Designing an antibody against a Streptomyces O-methyltransferase

The target is an O-methyltransferase from an unclassified Streptomyces, possibly just one domain of it: MSISGTDAYAKELHLPPLVERALAAARAHGFPYSCRPEQGRLLHALAGGAETLIGETGTGCGVGLAWLAEGARAGVRLVSVERDPQRARVAAEVFADRPEVEVLCGDWRRIEERGPYDLLVLDGGGTAKTEDDSPPIRPGSSPRPAAS

The starting antibody Fv, numbered sequentially along each chain, is: VH: DVQLQESGPSLVKPSQTLSLTCSVTGDSVSSDSWSWIRKFPGNRLEYMGYVYDDEETEYNPSLKSRISITRDTSKNQYYLDLNSVTTEDTATYYCANPLSDYWGQGTLVTVSA VL: DIVLTQSPATLSVTPGNSVSLSCRASQSVLRFLHWYQQKSHESPRLLIKYATTRESGIPSRFRGRGRGTRFRLSINSVETEDFGMYFCQQLLDFPKTFGGGTKLEIK

Here is the predicted structure of the unmutated complex.
């Protein structure tokens, strides 16, 4: 039985408030492809290791980004890129009260407009291995894209 | 140019199933979220639910046991089935993608013995 | 369910004057609030997205503001084509509930 990422939260209790907000928005806007709870908890843990800047491609409605933001240390900035203008707007509104979070709309390569990243997540957390596989990012370096 | 058009019966008897079709042109029902919304006498609007990719659905809890929203991508149509109707289900039914400001013209369905 | 309360229920105005319509949510919806216009025998028409962003083709005399639980739709210098029903809808949490509407009518 296939359960969408957003629907995988149907019986989850005690989620961080920002994650709950992003999930509500994802459901309200018909976006079923949020990162699953188990992936979200991994992103949350990994975010705690970042010192300065976290990046994400494939924001969706912001569920993965919410996990990252909840796990990040104080002072850490987050940047996420979403190709679809409607989803990008939804995510931006989810984080409107979080100045450390920036959502960009456009091709995933827009992630390169910021950086270097301590943690870079591809496919909205669908590929949690991005941090483990990414070399340190230097100014001008391209992040490693998800396979198309 | 996206157009949505509702079709189906205008009169349904209590306890029957109300079935409506939305025909979509200019966009594909196989992607995005496609909704049903109804307007009761007295101008009250109710969001009924949607269907999304891979036939993911969300339904208003007030209708959950009675409603089904489905699609047929080969006909580029999506459907509303509302079971066990009562006179309180009398309303104008719209198919819509409201975020994109796509609405059908609405079809009045009267539930009466 | 998040309840949206619109006031006033009816607002009578002489064309050329300005009005402000209110929408209050039972809990914060951030800026996830849209405004629609519906004239008699027509489908709803999207006016304002996300509390403040006018939909393409909507005249600048329509302005939305607010966040959280309190929202307003202003119409500067009301024109005769503006008369009809106005609804707010929240989009933060499912079901995406509507307000009860404000009827804007000629004085």
């Amino acid at each position: 039985m296939s359960i969408s990422g957003t629907d995988a939260y149907a019986k989850e209790l005690h989620l961080p408030p920002l994650v709950e907000r992003a999930l509500a928005a994802a459901r309200a806007h018909g976006f079923p492809y949020s990162c699953r709870p188990e992936q979200g908890r991994l992103l949350h843990a990994l975010a705690g290791g970042a010192e300065t800047l976290i990046g994400e491609t494939g924001t969706g409605c912001g569920v993965g980004l919410a996990w990252l933001a909840e796990g990040a240390r104080a002072g850490v900035r987050l940047v996420s890129v979403e190709r679809d203008p409607q989803r990008a707007r939804v995510a931006a509104e989810v984080f409107a009260d979080r100045p450390e979070v920036e959502v960009l709309c456009g091709d995933w390569r827009r992630i390169e407009e910021r950086g270097p990243y301590d943690l870079l997540v591809l496919d909205g957390g669908g590929t949690a291995k991005t941090e483990d596989d990414s070399p340190p990012i230097r100014p001008g370096s391209s992040p490693r894209p998800a396979a198309s | 140019d996206v157009q949505l058009q509702e079709s189906g019966p205008s009169l349904v008897k209590p306890s029957q199933t109300l079935s409506l079709t939305c025909s979509v042109t200019g966009d594909s029902v196989s992607s995005d979220s496609w909704s049903w919304i109804r307007k009761f006498p007295g101008n009250r609007l109710e969001y009924m639910g949607y269907v999304y990719d891979d036939e993911e659905t969300e339904y208003n809890p007030s209708l959950k046991s009675r409603i089904s929203i489905t699609r047929d991508t080969s006909k580029n149509q999506y459907y509303l089935d509302l079971n066990s109707v009562t006179t309180e289900d009398t309303a104008t039914y719209y198919c819509a993608n409201p975020l994109s400001d796509y609405w059908g013209q609405g079809t009045l369905v009267t539930v009466s013995a | 369910d998040i309840v949206l309360t619109q006031s006033p229920a009816t607002l009578s105005v002489t064309p050329g004057n300005s009005v402000s319509l209110s929408c209050r949510a039972s809990q914060s919806v951030l800026r996830f609030l849209h405004w629609y216009q519906q004239k008699s025998h027509e489908s709803p028409r999207l006016l304002i997205k996300y509390a403040t962003t006018r939909e393409s083709g909507i005249p600048s005399r329509f302005r939305g503001r607010g966040r959280g639980t309190r929202f307003r739709l202003s119409i500067n210098s009301v024109e005769t084509e503006d008369f009809g029903m106005y609804f707010c809808q929240q989009l933060l949490d499912f079901p995406k509930t509507f307000g009860g509407g404000t009827k804007l009518e000629i004085k």

Every structure and outcome here comes from a prediction model, and none from a lab measurement.

Candidate 1 combines heavy-chain E56T with light-chain L30E/Y50Q. Heavy-chain Glu56, in CDR-H2, rests on the target's Pro32, near the like charge of Asp7. Light-chain Leu30 (CDR-L1) lies against target Arg21, and Tyr50 (CDR-L2) against Arg89 and Glu93. The candidate comes out far behind the starting design in the prediction, with no reliable placement on the target. Losing the leucine and tyrosine surfaces may outweigh any relief of charge repulsion. The start remains the working design.

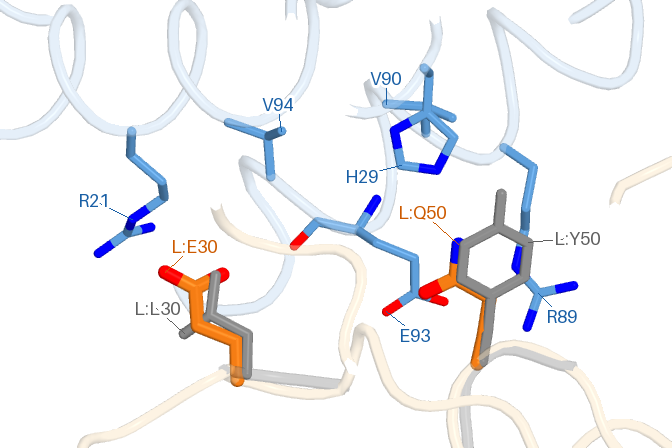
Light-chain Y50Q/L30E laid onto the earlier pose near target Arg21, Arg89 and Glu93, with old side chains gray, new ones orange and target residues blue. These views use one predicted model apiece and draw its polar contacts as dashes; some don't hold up in repeat predictions, and the text doesn't count them.

Candidate 2 makes heavy-chain Y52R and light-chain L92Q/D93L. Heavy-chain Tyr52 covers Gly30 and Pro32 in a target loop, while the two CDR-L3 residues only graze the helix around Ala24 and Ala28. It ranks far lower, and the model cannot settle on a pose. A charged arginine may suit that glycine and proline surface poorly, though the light-chain mutations could also be responsible.

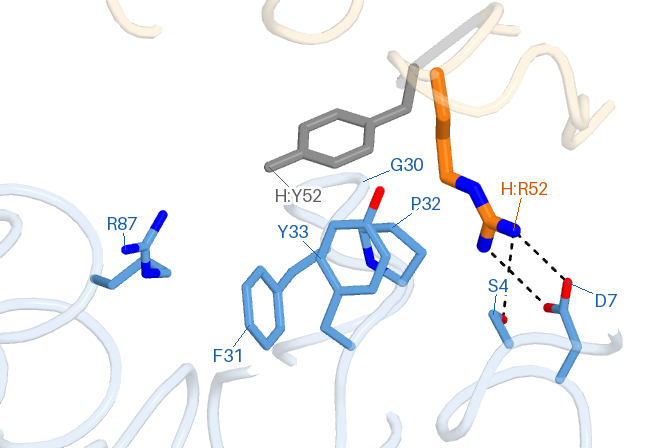
Heavy-chain Y52R beside target Gly30, Phe31, Pro32 and Tyr33.

Candidate 3 carries heavy-chain D54N/E58L, both in CDR-H2. Asp54 hydrogen-bonds to target Tyr33, and Glu58 forms a salt bridge with Arg27 while sitting close to Asp7. This one is more likely to bind, by the model, and becomes the working design. Asn54 now lies on Pro32 and Leu58 on Arg27, while heavy-chain Glu56 trades its Pro32 contact for a hydrogen bond to Ser4. Shedding negative charge near the target's Asp7 may be worth more than the salt bridge, and arginine's long hydrocarbon stem gives leucine something to lean on.

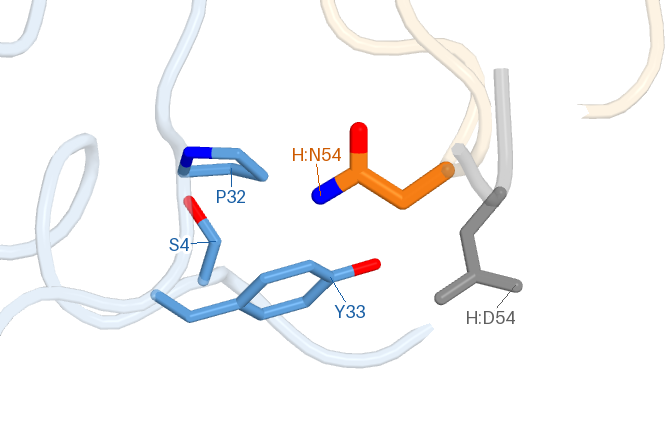
Heavy-chain D54N with target Ser4, Pro32 and Tyr33.

Candidate 4 pairs heavy-chain N54L with light-chain F32L. Asn54 touches target Pro32. Phe32, in CDR-L1, nestles between target helices, reaching Ala25, His29, Val90, Glu93 and Val94. The pair is far inferior by the score and yields no dependable complex. Leucine is smaller than phenylalanine and may leave this largely nonpolar hollow underfilled, but its effect cannot be separated from that of N54L.

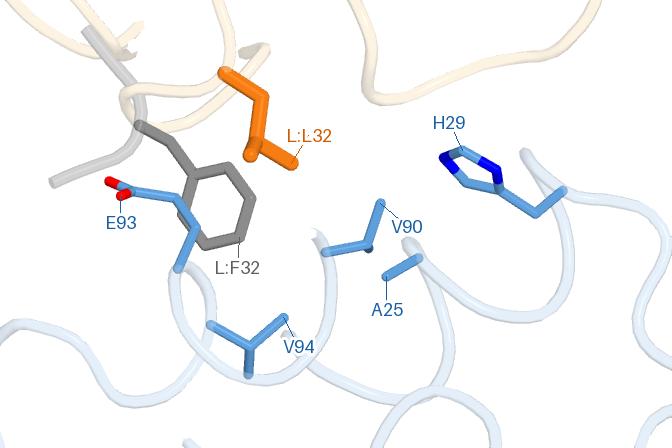
Light-chain F32L among target Ala25, His29, Val90, Glu93 and Val94.

Candidate 5 introduces heavy-chain N54K and light-chain Y50K. Asn54 sits on target Pro32, and light-chain Tyr50, still against Arg89 and Glu93, also hydrogen-bonds to His29 in the working design. The prediction puts it well behind, without a trustworthy pose. Lysine at light-chain 50 could in principle pair with Glu93, but it lacks the flat ring and brings positive charge toward Arg89.

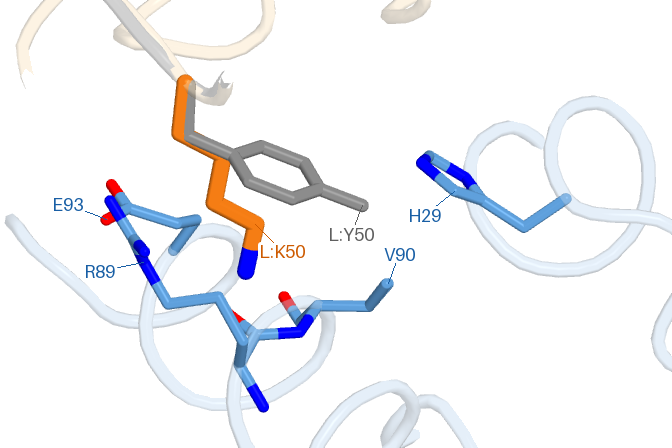
Light-chain Y50K laid onto the earlier pose by target His29, Arg89 and Glu93.

Candidate 6 has heavy-chain D53E and light-chain R31A/Y50R. In the working design, heavy-chain Asp53 hydrogen-bonds to target Tyr33, light-chain Arg31 makes a salt bridge with Glu93, and Tyr50 meets His29, Arg89 and Glu93. It ranks much lower, and its position on the target is uncertain. Alanine cannot keep the salt bridge, and the longer glutamate may overshoot Tyr33, so Y50R is only one suspect.

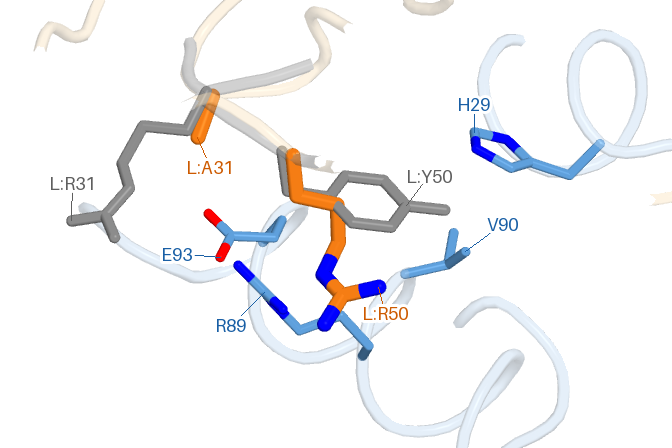
Light-chain Y50R/R31A laid onto the earlier pose near target Arg89 and Glu93.

Candidate 7 joins heavy-chain Y50L to light-chain L30I/F32W. Heavy-chain Tyr50, in CDR-H2, hydrogen-bonds to the backbone of target Arg27 and touches Gly30. Light-chain Leu30 contacts Arg21, and Phe32 fills the hollow by His29 and Val90. By the model, binding is far less likely, and no convincing pose emerges. Leucine has no hydroxyl for the backbone bond, and tryptophan may be too bulky for the hollow. Along with candidate 4, this hints that the size of Phe32 matters.

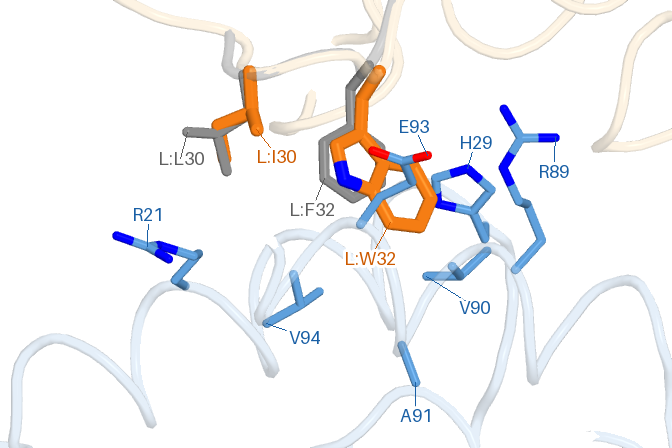
Light-chain F32W/L30I laid onto the earlier pose among target Arg21, His29, Val90 and Val94.

Candidate 8 makes heavy-chain E55G and light-chain L92F. Glu55, in CDR-H2, has no lasting contact with the target, and Leu92 just brushes Arg21, Ala24, Ala25 and Ala28. The result is far inferior by the score, with no clear docking position. Such light contacts do not explain the drop, though glycine might loosen the loop or phenylalanine might crowd the target helix.

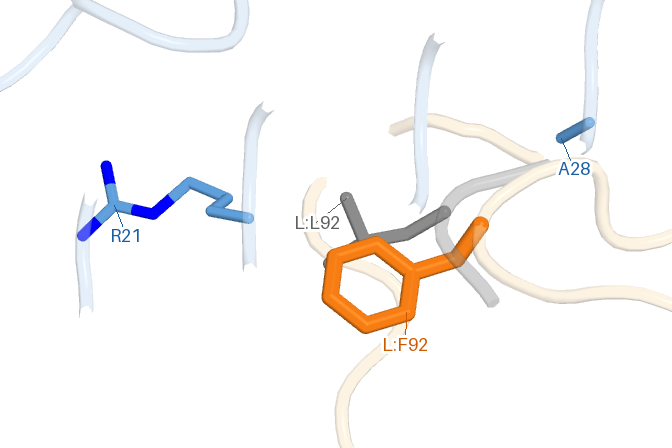
Light-chain L92F near target Arg21 and Ala28.

Candidate 9 places three glutamines in the light chain with L30Q/K49Q/Y50Q. Leu30 rests on target Arg21, framework Lys49 skims Arg89, and Tyr50 engages His29, Arg89 and Glu93. It falls far behind in the prediction, which offers no credible complex. As in candidate 1, positions 30 and 50 both give up broad packing surfaces for polar side chains, a plausible shared cause.

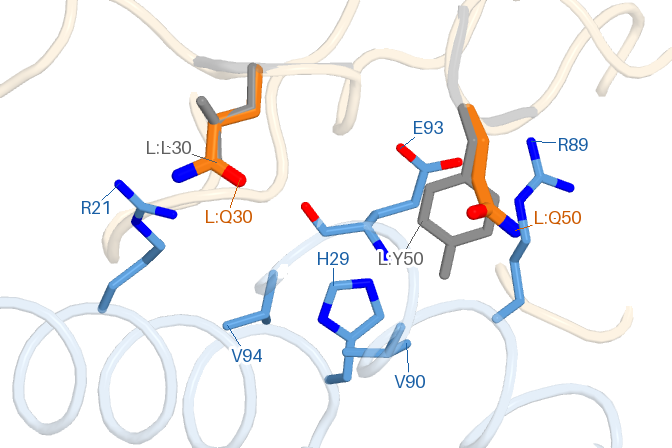
Light-chain Y50Q/L30Q laid onto the earlier pose beside target Arg21, His29, Arg89 and Glu93.

Candidate 10 alters the heavy chain with Y52M/L58M/L99N. Tyr52 lies across target Gly30, Pro32 and Tyr33, Leu58 against Arg27, and Leu99, in CDR-H3, against His29. It ranks higher and takes over as the working design. Met52 keeps Gly30 and Pro32, Met58 stays on Arg27, and Asn99 meets Gln86 instead of His29. Heavy-chain Asp53 gains packing on Tyr33, while light-chain Tyr50 loses its hydrogen bond to His29. Flexible, nonpolar methionines may fit these surfaces more closely, and asparagine is a natural partner for glutamine, but no single mutation can claim the gain.

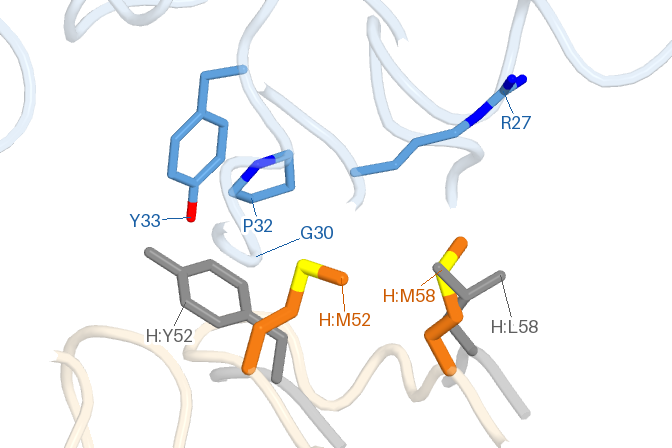
Heavy-chain Y52M/L58M with target Arg27, Gly30, Pro32 and Tyr33.

Candidate 11 changes CDR-L2 with light-chain Y50I/T53Y. Tyr50 presses against target Arg89 and Glu93, and Thr53 hydrogen-bonds to Arg89. The model rates it much less likely to bind and cannot place it with confidence. Isoleucine may be a poor stand-in for a flat ring, and tyrosine is probably too long to reproduce threonine's bond.

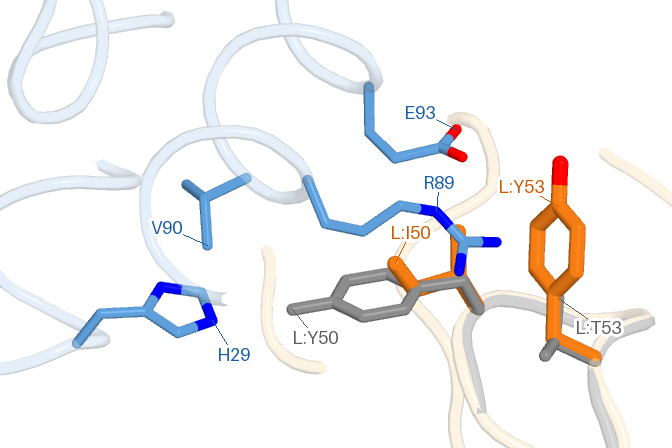
Light-chain Y50I/T53Y laid onto the earlier pose near target Arg89 and Glu93.

Candidate 12 brings heavy-chain N99G and light-chain L91T/D93G. Asn99 contacts target Gln86. In CDR-L3, Leu91 lightly touches Ala28 and His29, and Asp93 grazes Ala24 and Ala28. This set ranks far below the working design, with its pose unresolved. Every side chain shrinks, and the glycines may make both CDR3 loops too flexible to hold their shape.

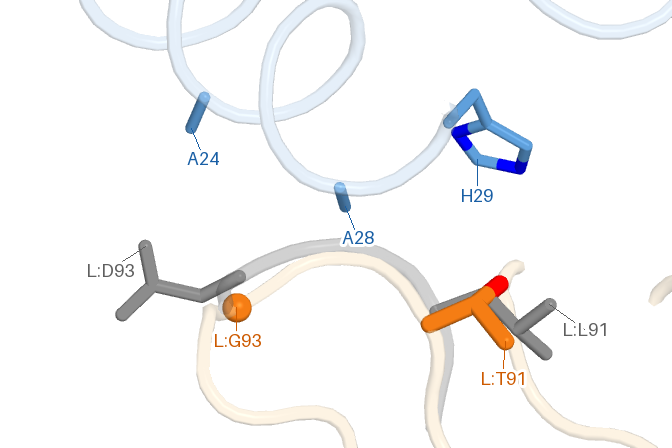
Light-chain D93G/L91T laid onto the earlier pose by target Ala24, Ala28 and His29.

Candidate 13 makes light-chain L30M/L91M/K96Q. Leu30 lies on target Arg21, Leu91 only just reaches Ala28 and His29, and Lys96, in CDR-L3, touches Ala28 and hydrogen-bonds to its backbone. It comes out ahead in the prediction, so all three mutations enter the working design. Met30 stays on Arg21, Met91 settles against His29, and Gln96 preserves both interactions with Ala28. Heavy-chain Ser33 gains a hydrogen bond to the Gly30 backbone, while Asn99 loses its packing on Gln86. Methionine's extra reach may tighten the fit, and glutamine supplies the backbone bond without a charge, though the contributions cannot be separated.

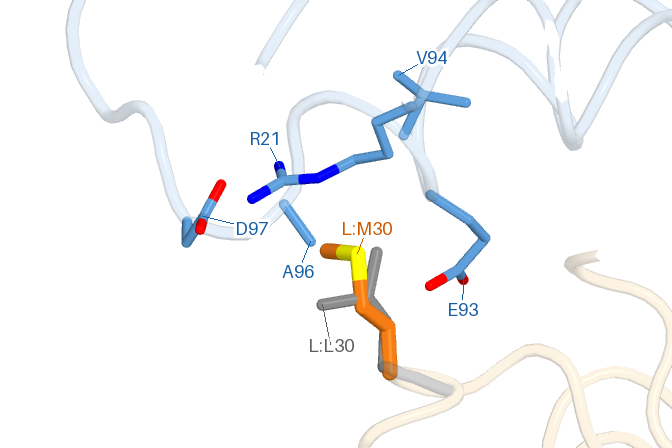
Light-chain L30M beside target Arg21, Glu93 and Val94.

Candidate 14 combines heavy-chain D53N with light-chain M91I/F94E. Asp53 lies against target Tyr33 and hydrogen-bonds to it, Met91 contacts His29, and Phe94, in CDR-L3, skims Ala28. By the score it is far inferior, and no reliable pose appears. Asparagine may accept the tyrosine's hydrogen bond less well, branched isoleucine may fall short of His29, or the new charge may be unwelcome near Ala28.

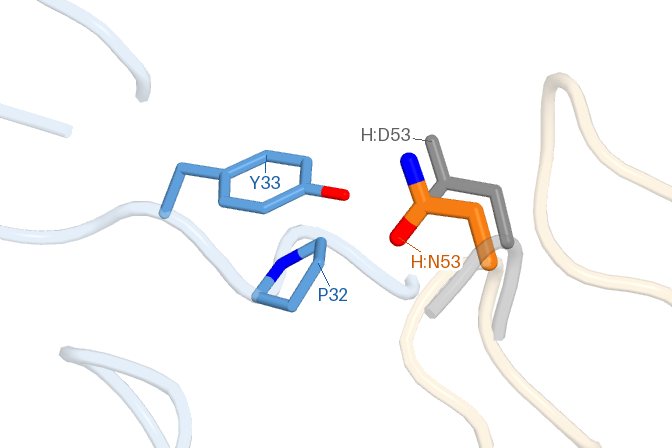
Heavy-chain D53N laid onto the earlier pose with target Pro32 and Tyr33.

The best design overall is candidate 13, which ranks far above the start and has a confidently predicted interface. It carries heavy-chain Y52M/D54N/E58M/L99N and light-chain L30M/L91M/K96Q: VH: DVQLQESGPSLVKPSQTLSLTCSVTGDSVSSDSWSWIRKFPGNRLEYMGYVMDNEETMYNPSLKSRISITRDTSKNQYYLDLNSVTTEDTATYYCANPNSDYWGQGTLVTVSA VL: DIVLTQSPATLSVTPGNSVSLSCRASQSVMRFLHWYQQKSHESPRLLIKYATTRESGIPSRFRGRGRGTRFRLSINSVETEDFGMYFCQQMLDFPQTFGGGTKLEIK

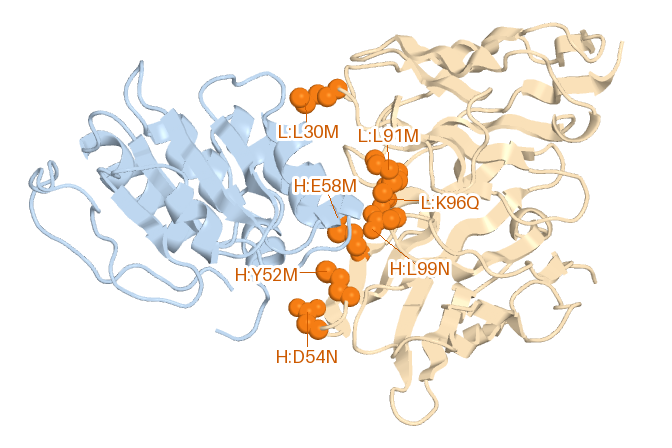
The final complex, with the target pale blue, the antibody pale orange and the side chains that differ from the start as orange spheres.

So what does this target want? Since mutations always came in groups, the preferences at single positions are inferences. In the light chain, the predictions favor Phe32 in the hollow between the target helices and Tyr50 against Arg89 and Glu93, supported by Arg31 at Glu93 and the Thr53 hydrogen bond to Arg89. They favor flexible nonpolar side chains at 30 and 91, facing Arg21 and His29, and a hydrogen-bond donor such as glutamine at 96 for the Ala28 backbone.

In the heavy chain, they favor Tyr50 and Ser33 bonding to the target backbone at Arg27 and Gly30, Asp53 at Tyr33, and methionine at 52 and 58 over Pro32 and Arg27. Small neutral amides suit position 54, on Pro32, and position 99, which hydrogen-bonds to Gln86 in the final model.

The predictions weigh against replacing light-chain Phe32 or Tyr50 or heavy-chain Tyr50, putting polar residues at light-chain 30, and adding glycines to the loops, since every candidate that does so falls far behind. Extra negative charge near target Asp7 also looks best avoided, although heavy-chain Glu56 is tolerated there while bonding to Ser4.